Researcher: A phenylalanine on a strand, flanked by helices and acidic side chains, marks this site on yeast transcription initiation factor TFIID subunit 14.

The target sequence is: SVKGSVDLEKLAFGLTKLNEDDLVGVVQMVTDNKTPEMNVTNNVEEGEFIIDLYSLPEGLLKSLWDYVKKNT

The starting antibody Fv is: VH: QVQLVQSGAEVKKPGASVKVSCKASGYTFTDFAISWVRQAPGQGIEWMGWILPYNGKTNYAQKVQGRVTMTTDRSTSTAYMDLRSLRSDDTAVYYCARFPGPTDPGKFTHSKRAVWGQGTTVTVSS VL: DVVMTQSPLSLPVTLGQPASISCRSSQSLVDGDGGPYFNWFQQRPGQSPRRLIYKISNRSSGVPDRFSGSGSGTDFTLKISRVEAEDVGFYYCMQSTLLPYTFGGGTKVEIK

Predicted starting complex, target first:
Amino acid sequence: SVKGSVDLEKLAFGLTKLNEDDLVGVVQMVTDNKTPEMNVTNNVEEGEFIIDLYSLPEGLLKSLWDYVKKNT
Amino acid sequence: QVQLVQSGAEVKKPGASVKVSCKASGYTFTDFAISWVRQAPGQGIEWMGWILPYNGKTNYAQKVQGRVTMTTDRSTSTAYMDLRSLRSDDTAVYYCARFPGPTDPGKFTHSKRAVWGQGTTVTVSS
Amino acid sequence: DVVMTQSPLSLPVTLGQPASISCRSSQSLVDGDGGPYFNWFQQRPGQSPRRLIYKISNRSSGVPDRFSGSGSGTDFTLKISRVEAEDVGFYYCMQSTLLPYTFGGGTKVEIK
């Protein structure tokens, strides 16, 4: 399950290891780069944040992977 | 509102089976694993296993392996726990719960809410 | 299996005073798949458990800020900064880092 140069399973596992402060950075990065094709839920009221990683552009996936490596 | 609503209390005889349902609402059912736990009277909490609604994959605690089957019905957003060959020490309140755990490998999920069902009392008496 | 050992088993507290509950795991909870998932649950009399703390120190939605969690490795603590009457009940630690998931034996918090 690779898209572009990014292994999505490893990205998903890495994202789960981020602390809450670093997760804010992920939310910001995804929000700043949101396109209609992306399948992302940011339900602040319920405290839920869900990303279908396959729906993200390759550039954003690489940025998220670099972010995870830097902060885990 | 995220909710898990369970089926009603059951009274069973030793050797019978019980199937407890857990209907999810307020979120996308396939995004999160459903765990089943139980609590015998006056005792602590015992994890029985989980199911991933996305693909049906399960992991059962060894104590109940061979006697339990967990399933889902995606069309009704309902999880089921079927426990067979009941014994008196299976008497407990059974809960479904949405714990942190494995999800669809192509998704990242994060939730600040944990959700438990209201519980289903199963009494096994001879 | 990871054994989760809570102390104390019974904790009589005075309203308005702090309380502290300890939980020790028999194995380090670092580096399970998606770990470290260490949780604290509250079970009021006659109710389903509810999660107070996840990932060691994060409060679940709707949990008052008087509850805090800390710890690492094998040693974890739940603190209540000022106990209120509604805080009576059982408290359980739980790890969901290593299969099978396991709970501590519980701590009964009651007003003395």
């Amino acid at each position: 399950s690779v898209k572009g140069s990014v292994d999505l399973e490893k990205l998903a596992f890495g994202l789960t290891k981020l602390n809450e402060d670093d997760l804010v950075g992920v939310v910001q990065m995804v929000t700043d780069n949101k396109t209609p094709e992306m399948n992302v839920t940011n339900n602040v009221e319920e405290g839920e944040f869900i990303i279908d990683l396959y729906s993200l552009p390759e550039g954003l996936l690489k940025s998220l992977w670099d972010y995870v490596k830097k902060n885990t | 509102q995220v909710q898990l609503v369970q089926s009603g209390a059951e009274v069973k005889k030793p050797g019978a089976s019980v199937k407890v349902s857990c209907k999810a609402s307020g979120y996308t059912f396939t995004d999160f694993a459903i765990s089943w736990v139980r609590q015998a009277p006056g005792q602590g909490i015992e994890w029985m296993g989980w199911i991933l609604p996305y693909n049906g994959k399960t992991n059962y605690a060894q104590k109940v392996q061979g006697r339990v089957t967990m399933t889902t019905d995606r069309s009704t957003s309902t999880a089921y726990m079927d426990l067979r060959s009941l014994r008196s020490d299976d008497t407990a309140v059974y809960y479904c719960a949405r714990f942190p755990g494995p999800t669809d490998p192509g998704k990242f999920t994060h939730s600040k809410r944990a959700v438990w069902g209201q519980g289903t009392t199963v009494t096994v008496s001879s | 299996d990871v054994v989760m050992t809570q102390s104390p088993l019974s904790l009589p507290v005075t309203l308005g005073q702090p309380a502290s509950i300890s939980c020790r795991s028999s194995q380090s909870l670092v580096d399970g798949d998606g770990g470290p998932y260490f949780n604290w649950f509250q079970q009021r009399p006659g109710q389903s458990p509810r999660r107070l703390i996840y990932k060691i120190s994060n409060r679940s939605s709707g949990v008052p800020d008087r509850f805090s969690g800390s710890g690492s490795g094998t040693d974890f603590t739940l603190k209540i900064s000022r106990v209120e009457a509604e805080d009576v009940g059982f408290y359980y630690c739980m790890q969901s880092t290593l299969l099978p998931y396991t709970f501590g034996g519980g701590t009964k918090v009651e007003i003395k």

How do they meet?

Modeller: All structures and outcomes here are computed, with no measured affinities behind them. Numbering is sequential along each chain; antibody residues carry HC (heavy chain) or LC (light chain), and unprefixed residues are the target's. CDR-H3 forms backbone hydrogen bonds with Gly47, Phe49, Ile51 and Leu53, while the LC meets Thr16 and Glu20. Each candidate is compared with its parent, the best design so far.

Researcher: Take LC D31E+Y37W. The aspartate has no stable contact, and the tyrosine grazes Thr16.

Modeller: The calculation is indifferent, so the parent stays. LC Glu31 reaches Lys17 without evident benefit, and LC Trp37 still only grazes Thr16.

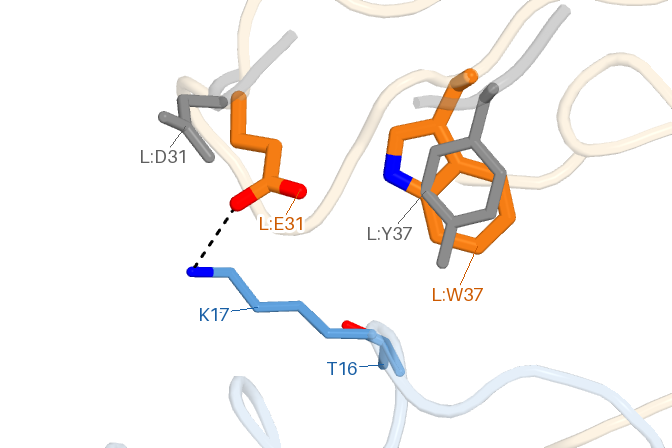
LC D31E+Y37W beside Thr16 and Lys17, with old side chains gray, new ones orange and target residues blue. Each close-up shows one of several predicted models, with close polar atoms joined by dashes; the text follows the consensus of the predictions, so the two can differ.

Researcher: What about HC K107I+F108V? The lysine rests against Asp52. The phenylalanine nestles among Leu15, Thr16, Leu23, Phe49 and Ile51, pairing with Ile51's backbone.

Modeller: This is strongly disfavored by the calculation, and no reliable binding arrangement emerges. Valine is probably too small for that largely hydrophobic pocket, though either substitution could contribute.

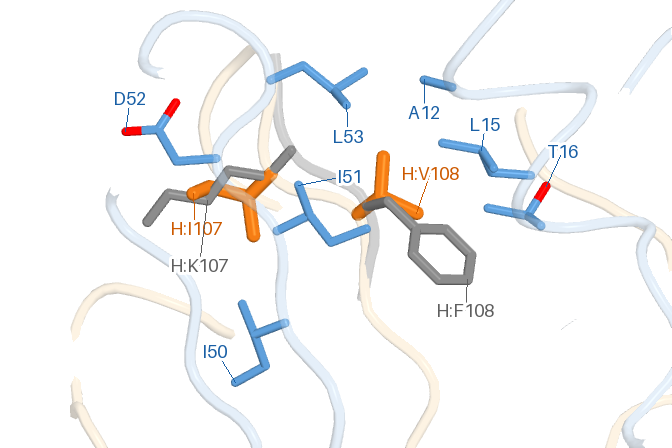
HC K107I+F108V with Leu15, Thr16, Ile51 and Asp52.

Researcher: And HC K112H + LC G34H? The lysine touches Gly47 and bonds to its backbone; the glycine has no regular partner.

Modeller: The pair is disfavored. HC His112 keeps the backbone bond without the packing, and LC His34 just brushes Phe13. HC Ser111 gains Glu48, but HC Thr109 leaves Ile50, so reduced packing along the strand may be responsible.

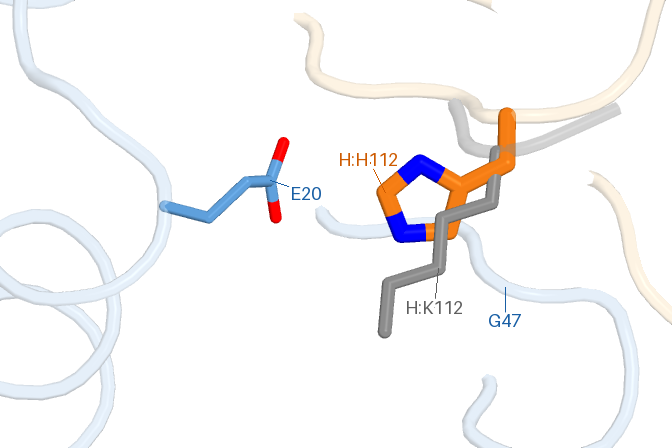
HC K112H near Glu20 and Gly47.

Researcher: In HC T109V + LC G35P, the threonine lies against Ile50, while the glycine makes no consistent contact.

Modeller: The calculation favors this candidate, which becomes the parent. HC Val109 stays on Ile50, HC Lys107 adds Ile51, and HC Ser111 bonds to Glu48. Valine plausibly suits both a strand and a nonpolar neighbor. LC Pro35 adds no contact but might stiffen its loop, so the credit cannot be assigned.

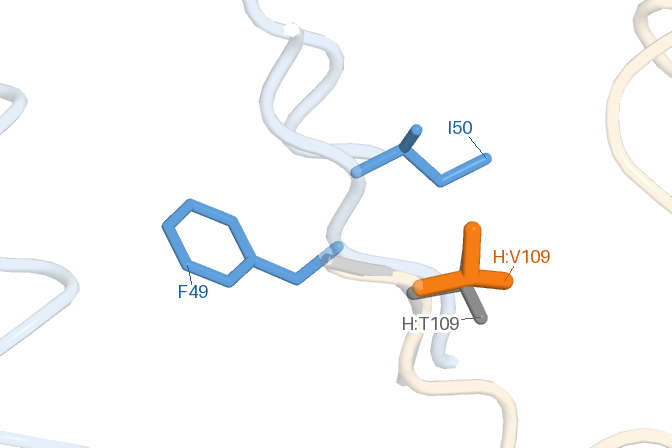
HC T109V beside Phe49 and Ile50.

Researcher: How does HC Y27N+K107F fare? The tyrosine skims Glu48, and the lysine now contacts Ile51 and Asp52.

Modeller: It is heavily disfavored, with no dependable model of the complex. Phenylalanine may be a poor neighbor for acidic Asp52, or losing the tyrosine may unsettle CDR-H1.

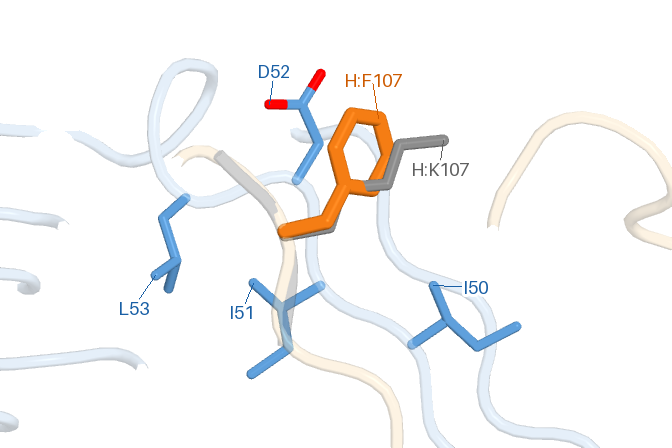
HC K107F with Ile50, Ile51, Asp52 and Leu53.

Researcher: HC Y27W+F108S replaces that same tyrosine by Glu48, along with the phenylalanine in the pocket.

Modeller: The calculation strongly disfavors it. HC Ser108 retains Leu15 and the Ile51 backbone bond but loses the other pocket contacts, and HC Trp27 finds no lasting partner. An emptied pocket is the likeliest cause.

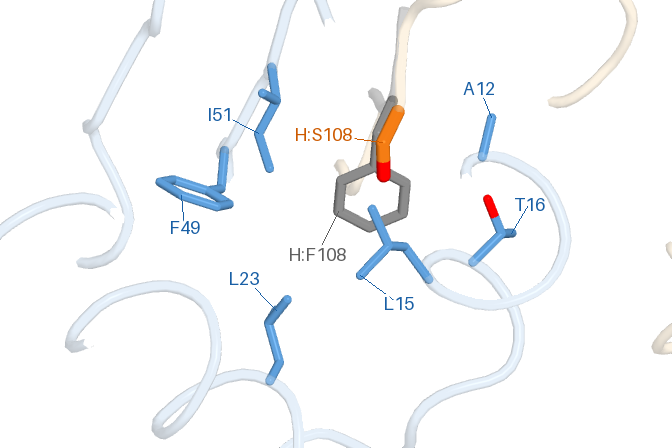
HC F108S among Leu15, Thr16, Leu23, Phe49 and Ile51.

Researcher: What of HC F108Y + LC Y54H, changing the pocket residue and a framework tyrosine that currently just brushes Glu20?

Modeller: This too is strongly disfavored. HC Tyr108 keeps the pocket contacts, while LC His54 loses Glu20 and LC Asn58 gains a hydrogen bond to it. Burying a hydroxyl may be costly, but the contacts cannot separate that from the framework change.

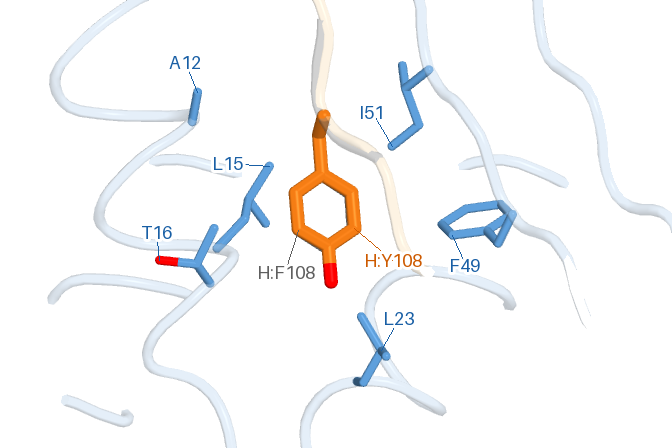
HC F108Y among Leu15, Thr16, Leu23, Phe49 and Ile51.

Researcher: Consider HC G106D + LC G32S. The HC glycine pairs with Leu53's backbone; the LC glycine has no stable contact.

Modeller: Favored by the calculation, this pair is carried forward. HC Asp106 keeps the Leu53 bond, meets Leu8 and hydrogen-bonds to Ser1's side chain and backbone. LC Ser32 grazes Lys17. Elsewhere, HC His110 regains a bond to Glu20 and HC Ser111 releases Glu48. The Ser1 bonds plausibly help, though neither substitution is isolated.

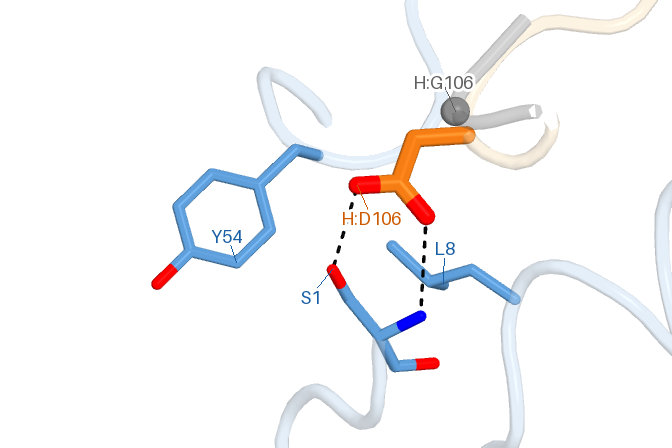
HC G106D with the target's Ser1, Leu8 and Tyr54.

Researcher: And LC K55V+N58W? The lysine bonds to the backbones of Thr16 and Leu18, and the asparagine leans on Glu20.

Modeller: The calculation disfavors it. LC Trp58 covers Asn19, Glu20 and Leu23, but LC Val55 merely skims Thr16. Glu20 gains a salt bridge to HC Lys112 while losing hydrogen bonds to HC His110 and LC Tyr54. Added bulk apparently fails to replace the lost bonds.

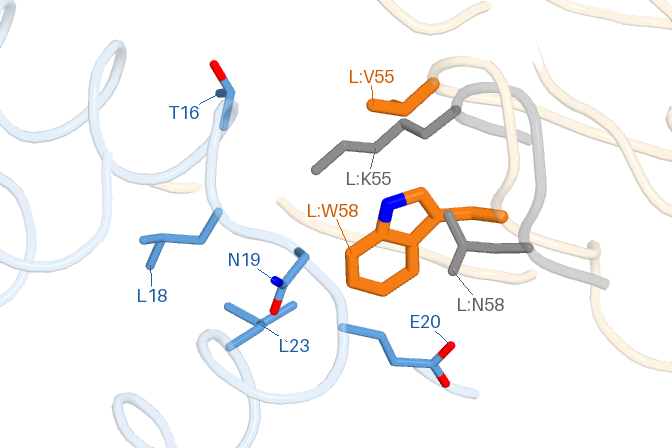
LC K55V+N58W near Thr16, Leu18, Asn19, Glu20 and Leu23.

Researcher: HC F108E + LC P36L changes the pocket phenylalanine and a proline lightly touching Thr16.

Modeller: It is sharply disfavored, and the antibody cannot be placed reliably. A charge among hydrophobic side chains is the probable problem, though the proline may also matter.

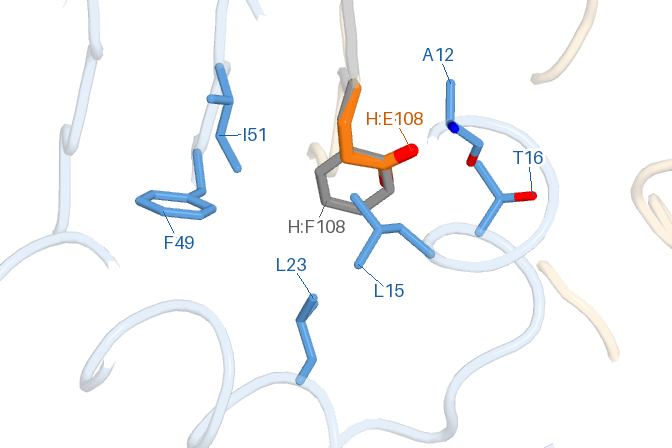
HC F108E with Leu15, Leu23, Phe49 and Ile51.

Researcher: What does HC R113Y do alone? The arginine lies against Glu46 and forms a salt bridge with it.

Modeller: That substitution is disfavored. Tyrosine preserves the packing but not the salt bridge, suggesting that positive charge is useful here.

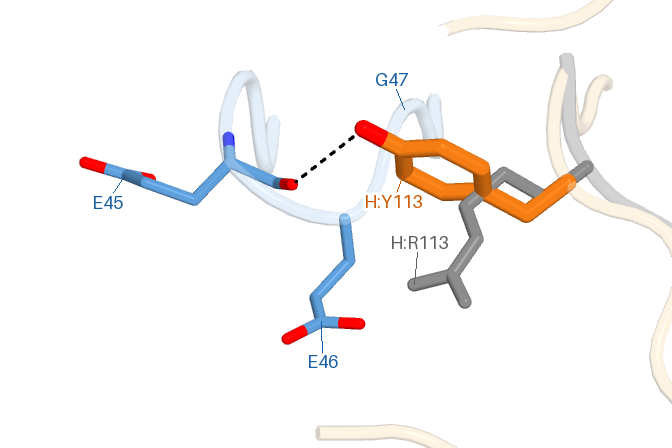
HC R113Y beside Glu45, Glu46 and Gly47.

Researcher: In LC Y37A+Y54T, the first tyrosine grazes Thr16, while the second now touches and hydrogen-bonds to Glu20.

Modeller: The calculation disfavors this by a wide margin. Neither smaller residue holds a target contact. HC His110 loses its Glu20 bond and LC Lys55 its Leu18 bond, although HC Lys112 bridges to Glu20. The tyrosines may support this polar network.

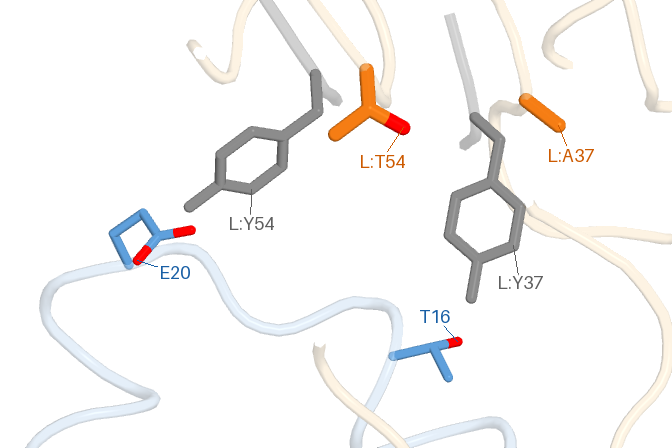
LC Y37A+Y54T near Thr16 and Glu20.

Researcher: How about HC P105L+R113T? The proline rests on Glu9, and the arginine pairs with Glu46.

Modeller: This candidate is strongly disfavored. HC Thr113 trades the salt bridge for a bond to Glu46's backbone, HC Leu105 scarcely reaches Glu9, and HC Asp106 comes close to that like-charged Glu9. Lost attraction and an altered loop may both contribute.

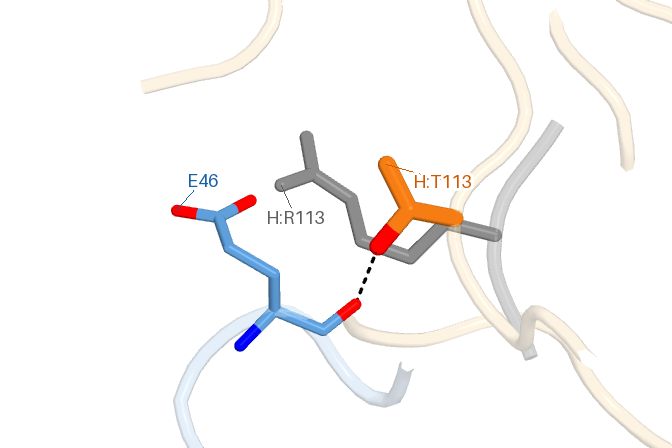
HC R113T beside Glu46.

Researcher: And HC K107H, replacing the lysine against Ile51 and Asp52?

Modeller: It is disfavored by the calculation. Histidine keeps Asp52 but loses Ile51, while HC Ser111 regains Glu48. Lysine's reach and charge probably fit better beside the aspartate.

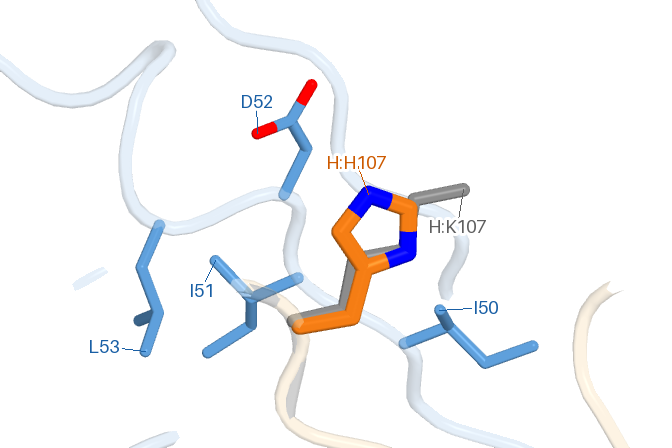
HC K107H with Ile50, Ile51, Asp52 and Leu53.

Researcher: Take HC D106N + LC K55H. The aspartate engages Ser1, Leu8 and Leu53; the lysine bonds to Thr16 and Leu18.

Modeller: The calculation disfavors the pair. HC Asn106 keeps bonds to Leu53 and Ser1's side chain but loses Leu8 and Ser1's backbone. LC His55 only brushes Thr16. Missing hydrogen bonds at either position could explain it.

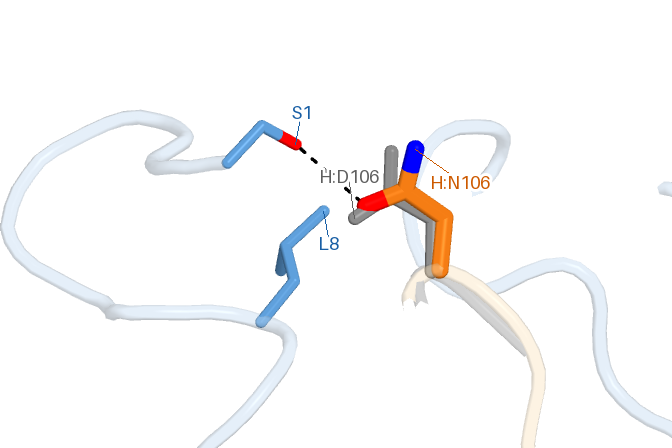
HC D106N near Ser1 and Leu8.

Researcher: What about HC N55S? That CDR-H2 asparagine has no persistent target contact.

Modeller: It is favored and becomes the parent. The serine also stays clear of the target. LC Val30 gains a backbone hydrogen bond to Lys17 and LC Pro35 meets Thr16, while HC Pro105 and HC Lys107 lose packing and HC Asp106 nears Glu9. These mixed shifts give no clear explanation.

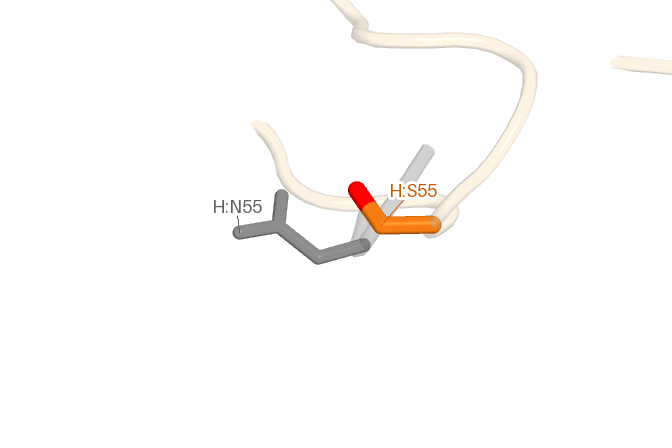
HC N55S, with no target residue near enough to show.

Researcher: HC F108H+H110T alters the pocket phenylalanine and a histidine that touches Leu23 and bonds to Glu20 and Phe49's backbone.

Modeller: It is strongly disfavored, leaving no trustworthy arrangement. A more polar pocket residue and a shorter side chain facing Glu20 are both plausible causes.

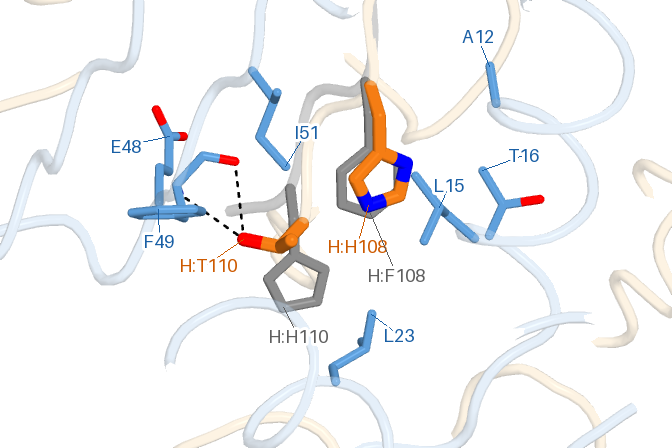
HC F108H+H110T with Leu15, Thr16, Leu23, Phe49 and Ile51.

Researcher: Which design is best overall?

Modeller: The one carrying HC N55S+G106D+T109V and LC G32S+G35P. The calculation strongly favors it over the start, and its interface is confidently predicted.

Its sequence is: VH: QVQLVQSGAEVKKPGASVKVSCKASGYTFTDFAISWVRQAPGQGIEWMGWILPYSGKTNYAQKVQGRVTMTTDRSTSTAYMDLRSLRSDDTAVYYCARFPGPTDPDKFVHSKRAVWGQGTTVTVSS VL: DVVMTQSPLSLPVTLGQPASISCRSSQSLVDSDGPPYFNWFQQRPGQSPRRLIYKISNRSSGVPDRFSGSGSGTDFTLKISRVEAEDVGFYYCMQSTLLPYTFGGGTKVEIK

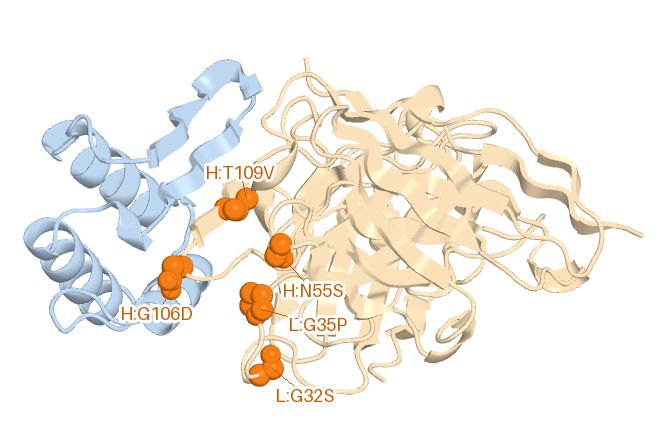
The final complex, with the target pale blue, the binder pale orange and side chains that differ from the start as orange spheres.

Researcher: So what does this target want from a binder?

Modeller: The predictions favor a CDR-H3 paired with the target's strand, placing HC Phe108 in the hydrophobic pocket and HC Val109 against Ile50. Every candidate replacing that phenylalanine is strongly disfavored, although each carries a second substitution.

Around this core they favor polar partners: HC Asp106 at Ser1, HC Arg113 at Glu46, HC His110 and LC Tyr54 at Glu20, and LC Lys55 at the Thr16 and Leu18 backbones. HC Arg98 also bridges to Glu48 but is never varied. Single substitutions support lysine over histidine at HC 107, arginine over tyrosine at HC 113 and, away from the interface, serine over asparagine at HC 55.

The predictions argue against small, polar or charged residues in the pocket, removing positive charges beside the target's acidic residues, and trading hydrogen bonds for bulk.